Design review of a nanobody against a DUF2093 domain-containing protein

The starting design is a 123-residue nanobody that meets its target, a DUF2093 domain-containing protein from Alphaproteobacteria, with its CDR loops and part of its framework. All structures and binding effects here come from computed models, and none is measured. Residues are numbered sequentially along each chain, not by an antibody scheme.

Target sequence: MSDFSFDKEFQGEAILEYGDSDFIILKAGAFVRCAVTNDPIQLDQLRYWNVDEQEAYKDVLVAKQRWIELNSEPGK

Starting design: QWQLVESGGGLVQAGGSLRLSCTASGFTFPPDIMGWYRQTAGNEREWVAFITRGGRPSYADSVKGRFTISRDNAKNTVYLQMNSLKPEDTAVYYCAAWIIRRGPFFGEASLYWGQGTPVTVSS

A model of the two together, with the target as the first chain:
């Protein structure tokens, strides 16, 4: 799938490594995707992530719901 | 009260260089990440370069090889050395700082902005 063309004039999806006290940009880009909604999150709008899962979230409500799912174990 | 103050902007001919500075004050600890965005009139802000407190830099593809970011944690200052400037680099450059903490559920970041310093690159 060629959703991002060969042109190097656009900033595509970034890849980040999330830490407790920083994040590291592994691949340059303008946005990451919410792990739950798949919505793009511009890097200047990135507020919430889970270090253990390496997941970013678009807002606090999504982040809280995802935490509940991960810690309440729906298949348990 | 926290504050981010940029300086070093101005007018320069294409091929020239500028060095931007941004000093952070009023933060209890050095910001976890500092860096630069830029914005042209009518467009969204564009990420340029970030640097972690440990000194690891990251760059947008459009500036890689021409711009160098560095920081001096003792002075709470981040620098952007801009070489080989092009008219396309004309923008207002904003200092940005991230304070990152681990909350009880997940990590959380706060992003703080400076007021901006204009850079004009003439052809």
């Amino acid at each position: 799938m060629s959703d991002f063309s060969f042109d190097k004039e656009f900033q595509g999806e970034a890849i980040l490594e999330y830490g407790d006290s920083d994040f590291i940009i592994l691949k340059a880009g303008a946005f990451v995707r919410c792990a739950v909604t798949n919505d793009p999150i511009q890097l200047d709008q990135l507020r919430y992530w889970n270090v253990d899962e390496q997941e970013a979230y678009k807002d606090v409500l999504v982040a809280k719901q995802r935490w509940i799912e991960l810690n309440s174990e729906p298949g348990k | 009260q926290w504050q981010l103050v940029e300086s070093g902007g101005g007018l320069v001919q294409a091929g020239g260089s500028l060095r931007l500075s941004c000093t952070a004050s009023g933060f209890t600890f050095p910001p976890d990440i500092m860096g630069w965005y830029r914005q042209t009139a009518g467009n969204e802000r564009e990420w340029v370069a970030f640097i972690t407190r440990g000194g690891r830099p990251s760059y947008a593809d459009s500036v890689k090889g021409r711009f160098t970011i560095s920081r001096d944690n003792a002075k709470n200052t981040v620098y952007l050395q801009m070489n080989s400037l092009k008219p396309e680099d004309t923008a207002v450059y904003y200092c940005a700082a991230w304070i990152i903490r681990r909350g009880p559920f997940f990590g959380e970041a706060s992003l703080y902005w400076g007021q901006g310093t204009p850079v004009t690159v003439s052809s």

The binder's I33, W47, F50, R56, S58 and W98 cover the target strand running from F23 to I25, while its framework Y37 and W113 join its L111 around target D44. In CDR3, G107 and A109 pair backbone to backbone with target W49 and R47, and the binder's F105 and F106 reach the target's helical surface from V60 to W67.

The first candidate carries D32N in CDR1, and its predicted affinity is higher than that of the starting design. Both side chains rest against target S21, but asparagine also hydrogen bonds to its backbone, plausibly because an amide offers a donor that aspartate lacks. A salt bridge also appears elsewhere, between binder E44 and target K8. This candidate becomes the current lead.

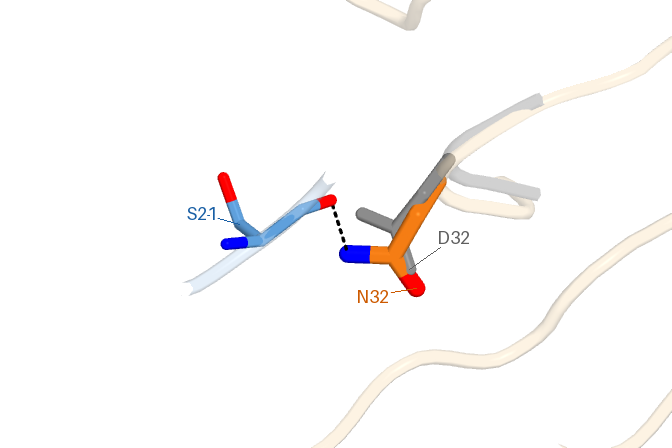
D32N beside target S21, with the old side chain in gray, the new one in orange and the target in blue. The close-ups each come from a single predicted structure, whose polar contacts are dashed; the text follows the consensus of the predictions, so the two can differ.

G107Q, in CDR3, improves modelled engagement of the target. Glycine offers only its backbone bond to target W49. Glutamine keeps that bond, lies against target D20, W49 and V51, and hydrogen bonds to D20 and the V51 backbone. Its long, polar side chain appears to fill unused space, and the change joins the current lead.

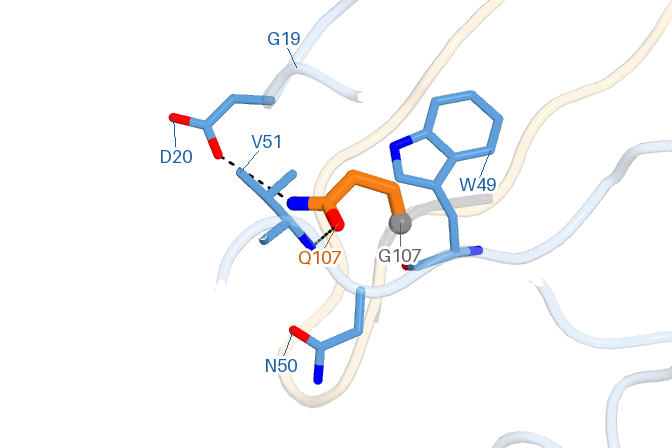
G107Q among target G19, D20, W49, N50 and V51.

With L111K in CDR3, the candidate is predicted to underperform the current lead by a wide margin. Lysine touches target D44 as leucine does, but forms no salt bridge despite the opposite charges. Binder W47 also loses contact with target L43 and the hydrogen bond it makes in the current lead to the backbone of target G29. Leucine, which may support the surrounding packing, stays.

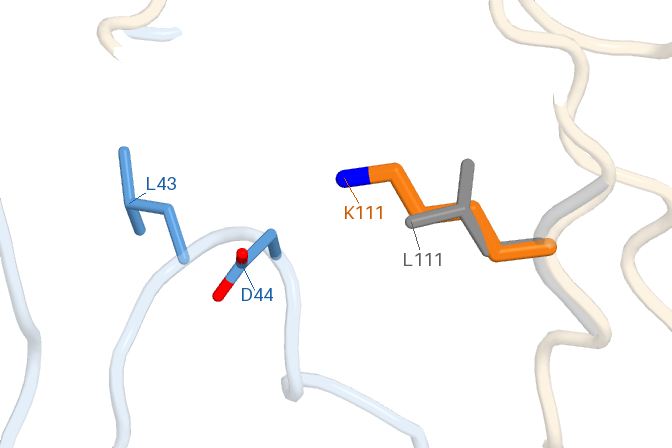
L111K with target L43 and D44.

A candidate combining F105N and L111M performs worse than the current lead in the models. Asparagine remains against target W67 and adds a hydrogen bond to it, while methionine keeps the contact with target D44. Losing either the aromatic ring or leucine's branched shape could be responsible, and neither change is kept.

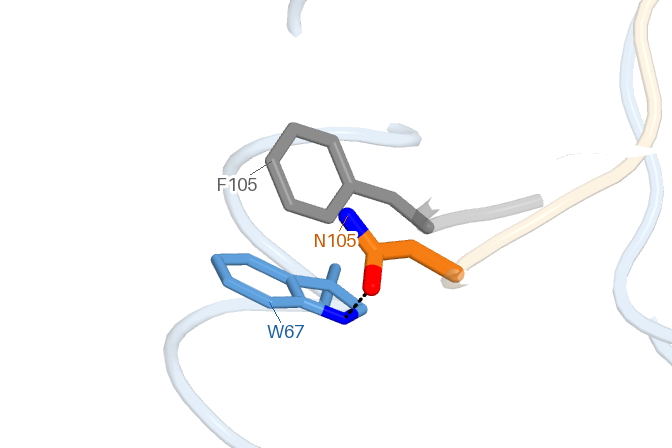
F105N next to target W67.

Given F50T in CDR2 and L111Y in CDR3, predicted binding drops sharply. Phenylalanine covers target F23 and I25, whereas threonine only grazes I25. Tyrosine still meets target D44, but binder W47 loses its contacts with target G29 and L43, and binder W98 parts from target L46. A disrupted hydrophobic patch is a likely cause, though the blame cannot be divided. Both changes are dropped.

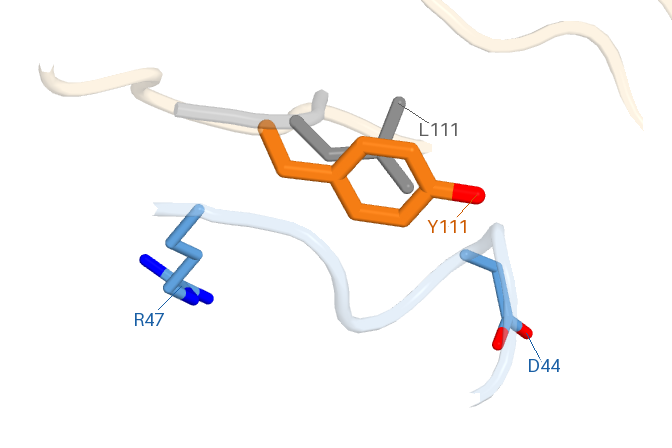
L111Y with target D44 and R47.

The S110T candidate's computed affinity is about the same as the current lead's. This CDR3 serine has no lasting contact with the target, and threonine, larger by a methyl group, merely brushes target R47. Serine is retained.

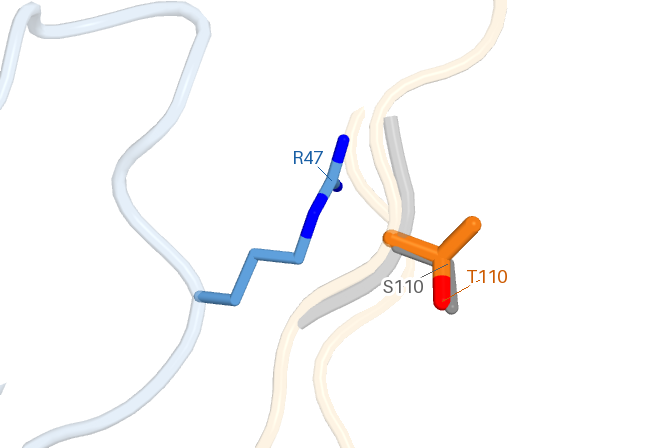
S110T near target R47.

F29S, in CDR1, leaves predicted engagement comparable to that of the current lead. Neither residue makes steady contact with the target, which probably explains why removing a large ring matters so little. The change is not adopted.

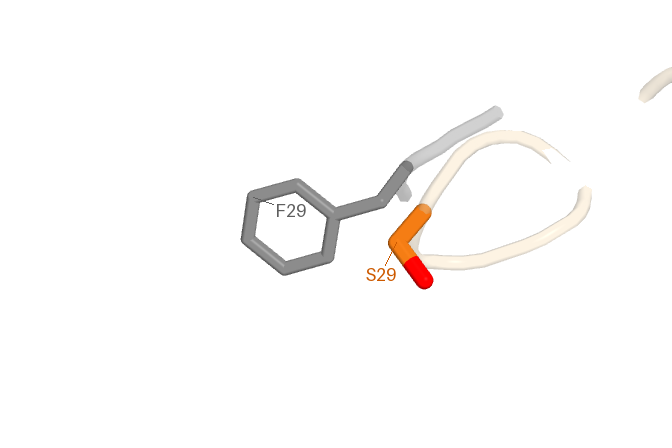
F29S, with no target residue close enough to be drawn.

E108R, in CDR3, matches the current lead in predicted binding. Glutamate and arginine both lie against target Y48, suggesting that this contact depends little on the sign of the charge. Glutamate stays.

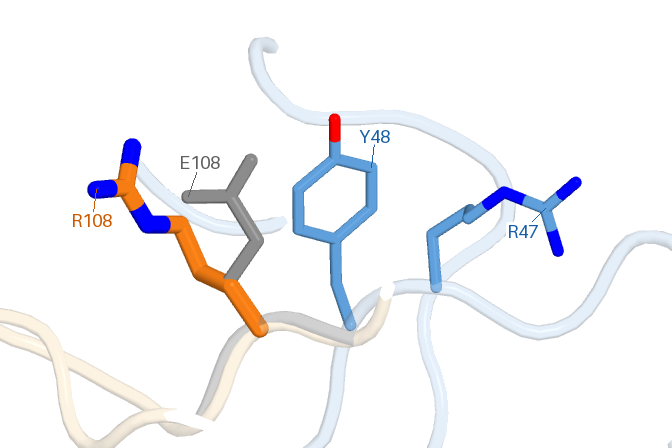
E108R alongside target R47 and Y48.

The candidate with N32Q and Q107F is computed to perform far worse than the current lead. The longer amide at binder position 32 still touches target S21 but loses the bond to its backbone. Phenylalanine at 107 keeps glutamine's neighbours and backbone pairing, yet its ring cannot make the hydrogen bonds to target D20 and V51. Poorer polar matching at either site could explain the result, and both changes are discarded.

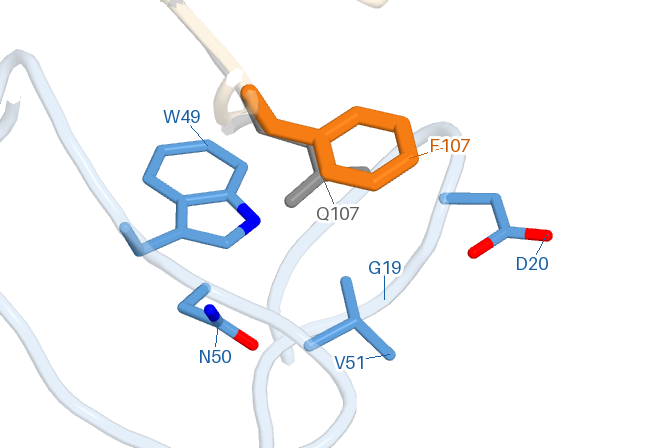
Q107F among target G19, D20, W49, N50 and V51.

With I100T and F105A, both in CDR3, expected binding falls. Threonine gains a hydrogen bond to the backbone of target S21 but gives up isoleucine's contact with target D22, and alanine offers target W67 much less surface than phenylalanine. Binder Q107 also loses its bond to target D20, and binder A109 its packing against target R47. The new bond seemingly fails to repay these losses, and the current lead stands.

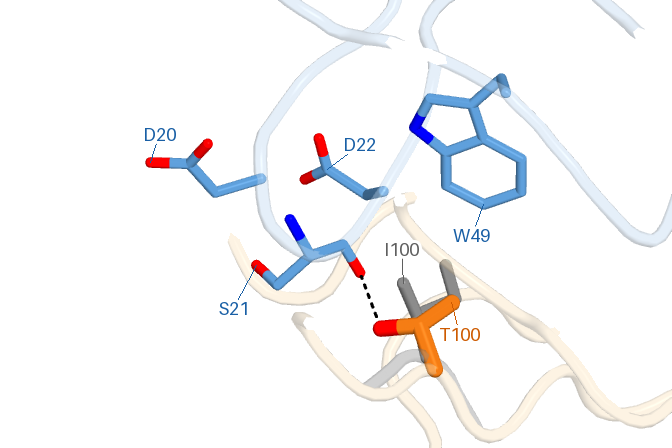
I100T with target D20, S21, D22 and W49.

Pairing the reversion N32D with F105W gives about the same predicted affinity as the current lead. Aspartate loses the bond to the backbone of target S21, and binder Q107 loses its bond to target D20, while tryptophan reaches target K64 as well as W67. Gains and losses may cancel, or all may be small. Neither change is carried forward.

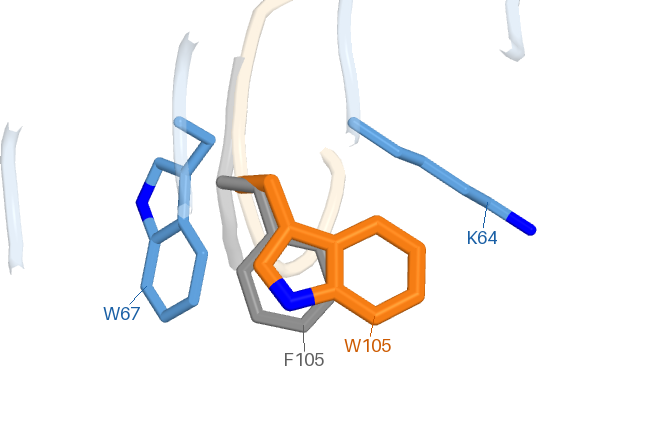
F105W beside target K64 and W67.

F50K together with F105Y greatly reduces modelled engagement. Lysine still lies across target F23 and I25 and adds a bond to the F23 backbone, while tyrosine stays against target W67. However, binder W47 again loses its contacts with target G29 and L43, and binder W98 its contact with target L46. A charge in a hydrophobic patch is the likelier cause, although it is not tested alone. Both phenylalanines remain.

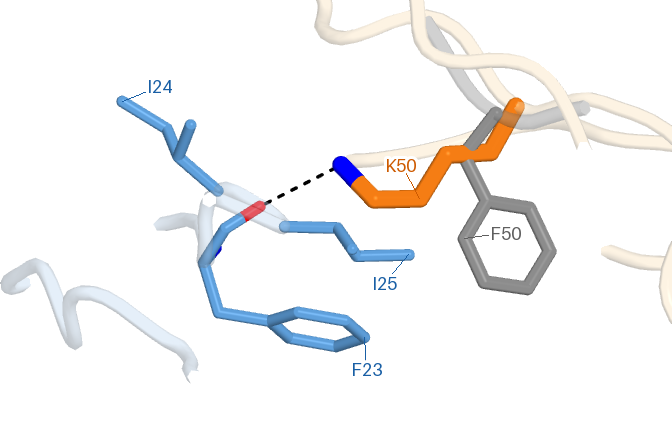
F50K against target F23, I24 and I25.

The CDR3 pair W98M and F106L is predicted to underperform the current lead. Tryptophan spans target F23, L43 and L46, whereas methionine reaches only F23. Leucine keeps target Y48 and A63 but trades V60 and K64 for W49 and Y57. Hydrogen bonds from binder W47 to target G29 and from binder Q107 to target D20 also disappear. Thinner hydrophobic coverage may be the cost, and the pair is set aside.

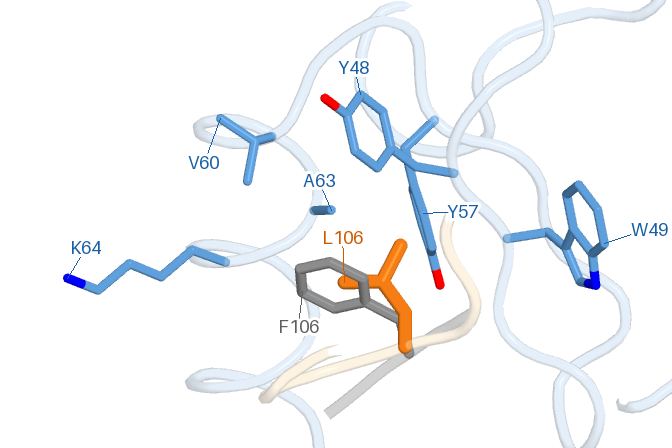
F106L among target Y48, W49, Y57, V60, A63 and K64.

A candidate with G103L and F106A, also in CDR3, performs far better than the current lead in the models. The new side chains explain little: leucine only skims target Y48, where glycine has no steady contact, and alanine exchanges phenylalanine's broad packing for faint contact with target W49 and A63. Their neighbours gain more. The backbone of binder P104 now bonds to target W67, and binder F105 spreads onto target V60 and A63, previously covered by binder F106. The loop may be settling into a better fit, even though binder W98 loses target L46 and binder Q107 loses its bond to target D20. Both changes enter the current lead, and neither can be credited alone.

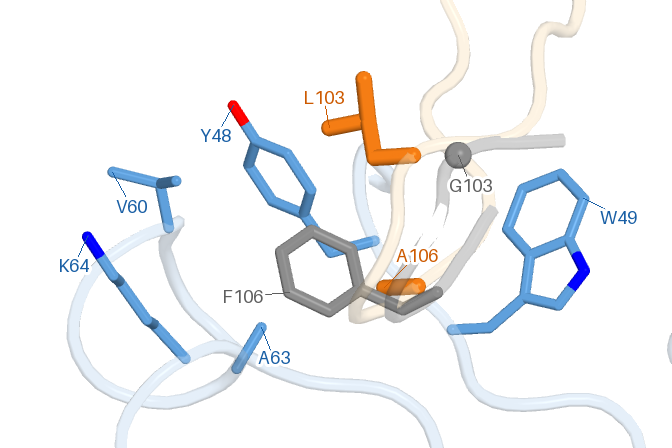
G103L and F106A with target Y48, W49, V60, A63 and K64.

Given L111G, predicted binding drops steeply. Glycine loses leucine's contact with target D44, and binder W98 comes away from target F23. As with lysine here, the effect extends to another binder residue, suggesting that leucine helps hold the surrounding interface in place. It is retained.

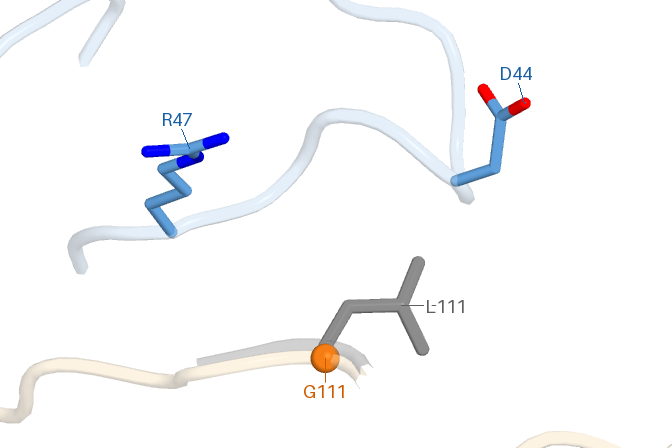
L111G near target D44 and R47.

The Y59V candidate's expected affinity is about equal to the current lead's. The CDR2 tyrosine only just reaches target A28, and valine makes no lasting contact, so the position looks peripheral. A salt bridge appears between binder E108 and target R47 without evident benefit. Tyrosine stays.

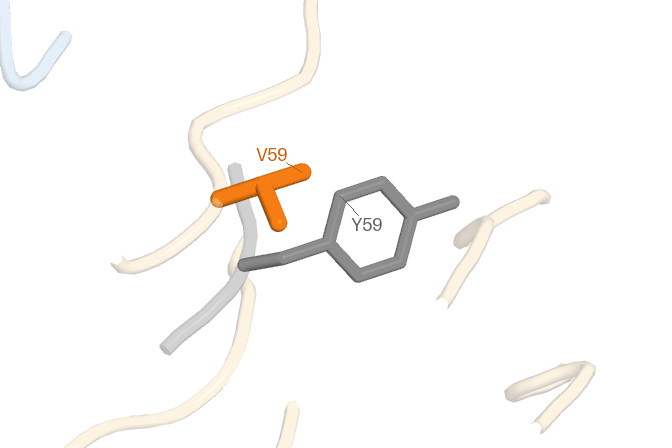
Y59V, with no target residue near enough to be shown.

N32D combined with P104L gives modelled engagement comparable to the current lead's. Aspartate again gives up the bond to the backbone of target S21. Leucine preserves proline's backbone bond to target W67 and also leans against that residue. The added contact may offset the loss, or asparagine may matter less in this setting. Neither change is kept.

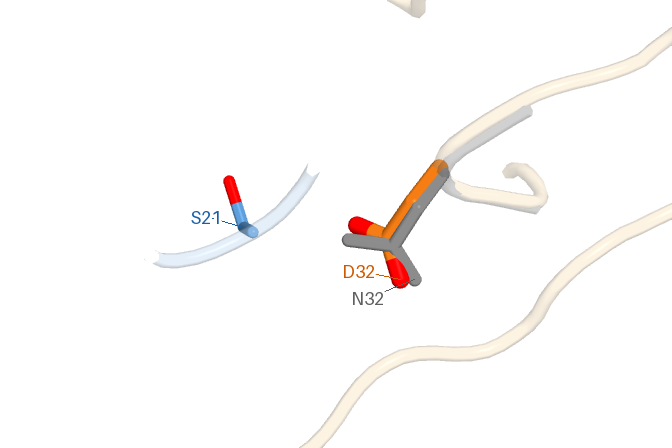
N32D beside target S21.

The reversion Q107G is predicted to underperform the current lead. Backbone pairing with target W49 survives, but the side-chain contacts with target D20, W49 and V51 vanish. Binder R102 gains a salt bridge with target D20, which apparently does not compensate. Since glutamine in the current lead already lacks its hydrogen bond to D20, its value here probably lies in filling the site. It stays.

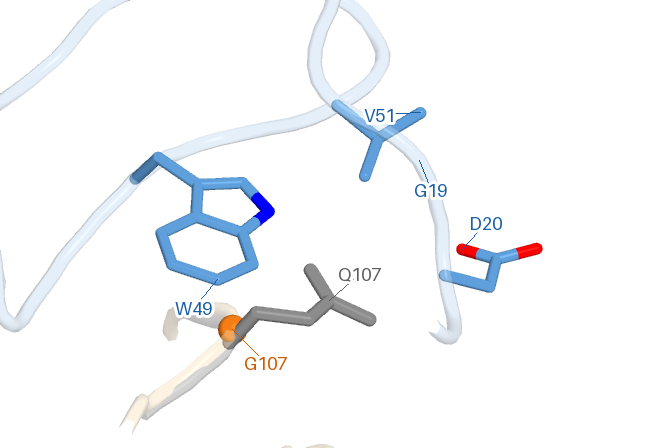
Q107G with target G19, D20, W49 and V51.

The best design overall is the current lead, carrying D32N, G103L, F106A and G107Q. It is predicted to bind far better than the starting design, and its interface is modelled with confidence.

Final design: QWQLVESGGGLVQAGGSLRLSCTASGFTFPPNIMGWYRQTAGNEREWVAFITRGGRPSYADSVKGRFTISRDNAKNTVYLQMNSLKPEDTAVYYCAAWIIRRLPFAQEASLYWGQGTPVTVSS

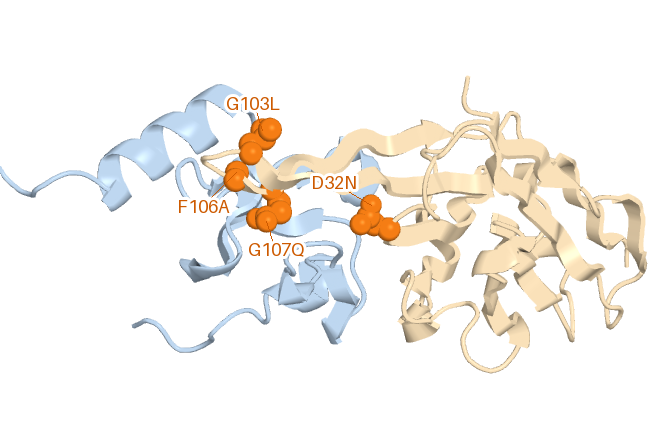
The whole final complex, with the target in pale blue, the binder in pale orange and side chains that differ from the start as orange spheres.

The predictions favor a binder that covers the target's F23, I25 and L43 with large hydrophobic side chains, here W47, F50 and W98. Candidates with a polar residue at binder position 50 or 100, or methionine at 98, lose ground, although each also carries another change. The evidence for leucine at binder position 111 is more direct: lysine and glycine are each strongly disfavored alone, so the nearby target D44 is no reason to put a positive charge there.

In CDR3, the favored designs keep backbone pairing with target R47 and W49 and fill the site beside target D20 and V51 with glutamine at position 107. At the target helix, they place an aromatic side chain at binder position 105, ideally with leucine at 103 and a small residue at 106 taken together. Asparagine at binder position 32 helps when introduced alone, though candidates that revert it alongside another change hold level. The changes tried at binder positions 29, 59, 108 and 110 make little difference. Above all, the predictions argue against trading hydrophobic packing for an extra hydrogen bond, since the candidates that do so at binder positions 50, 100 and 105 all fall behind.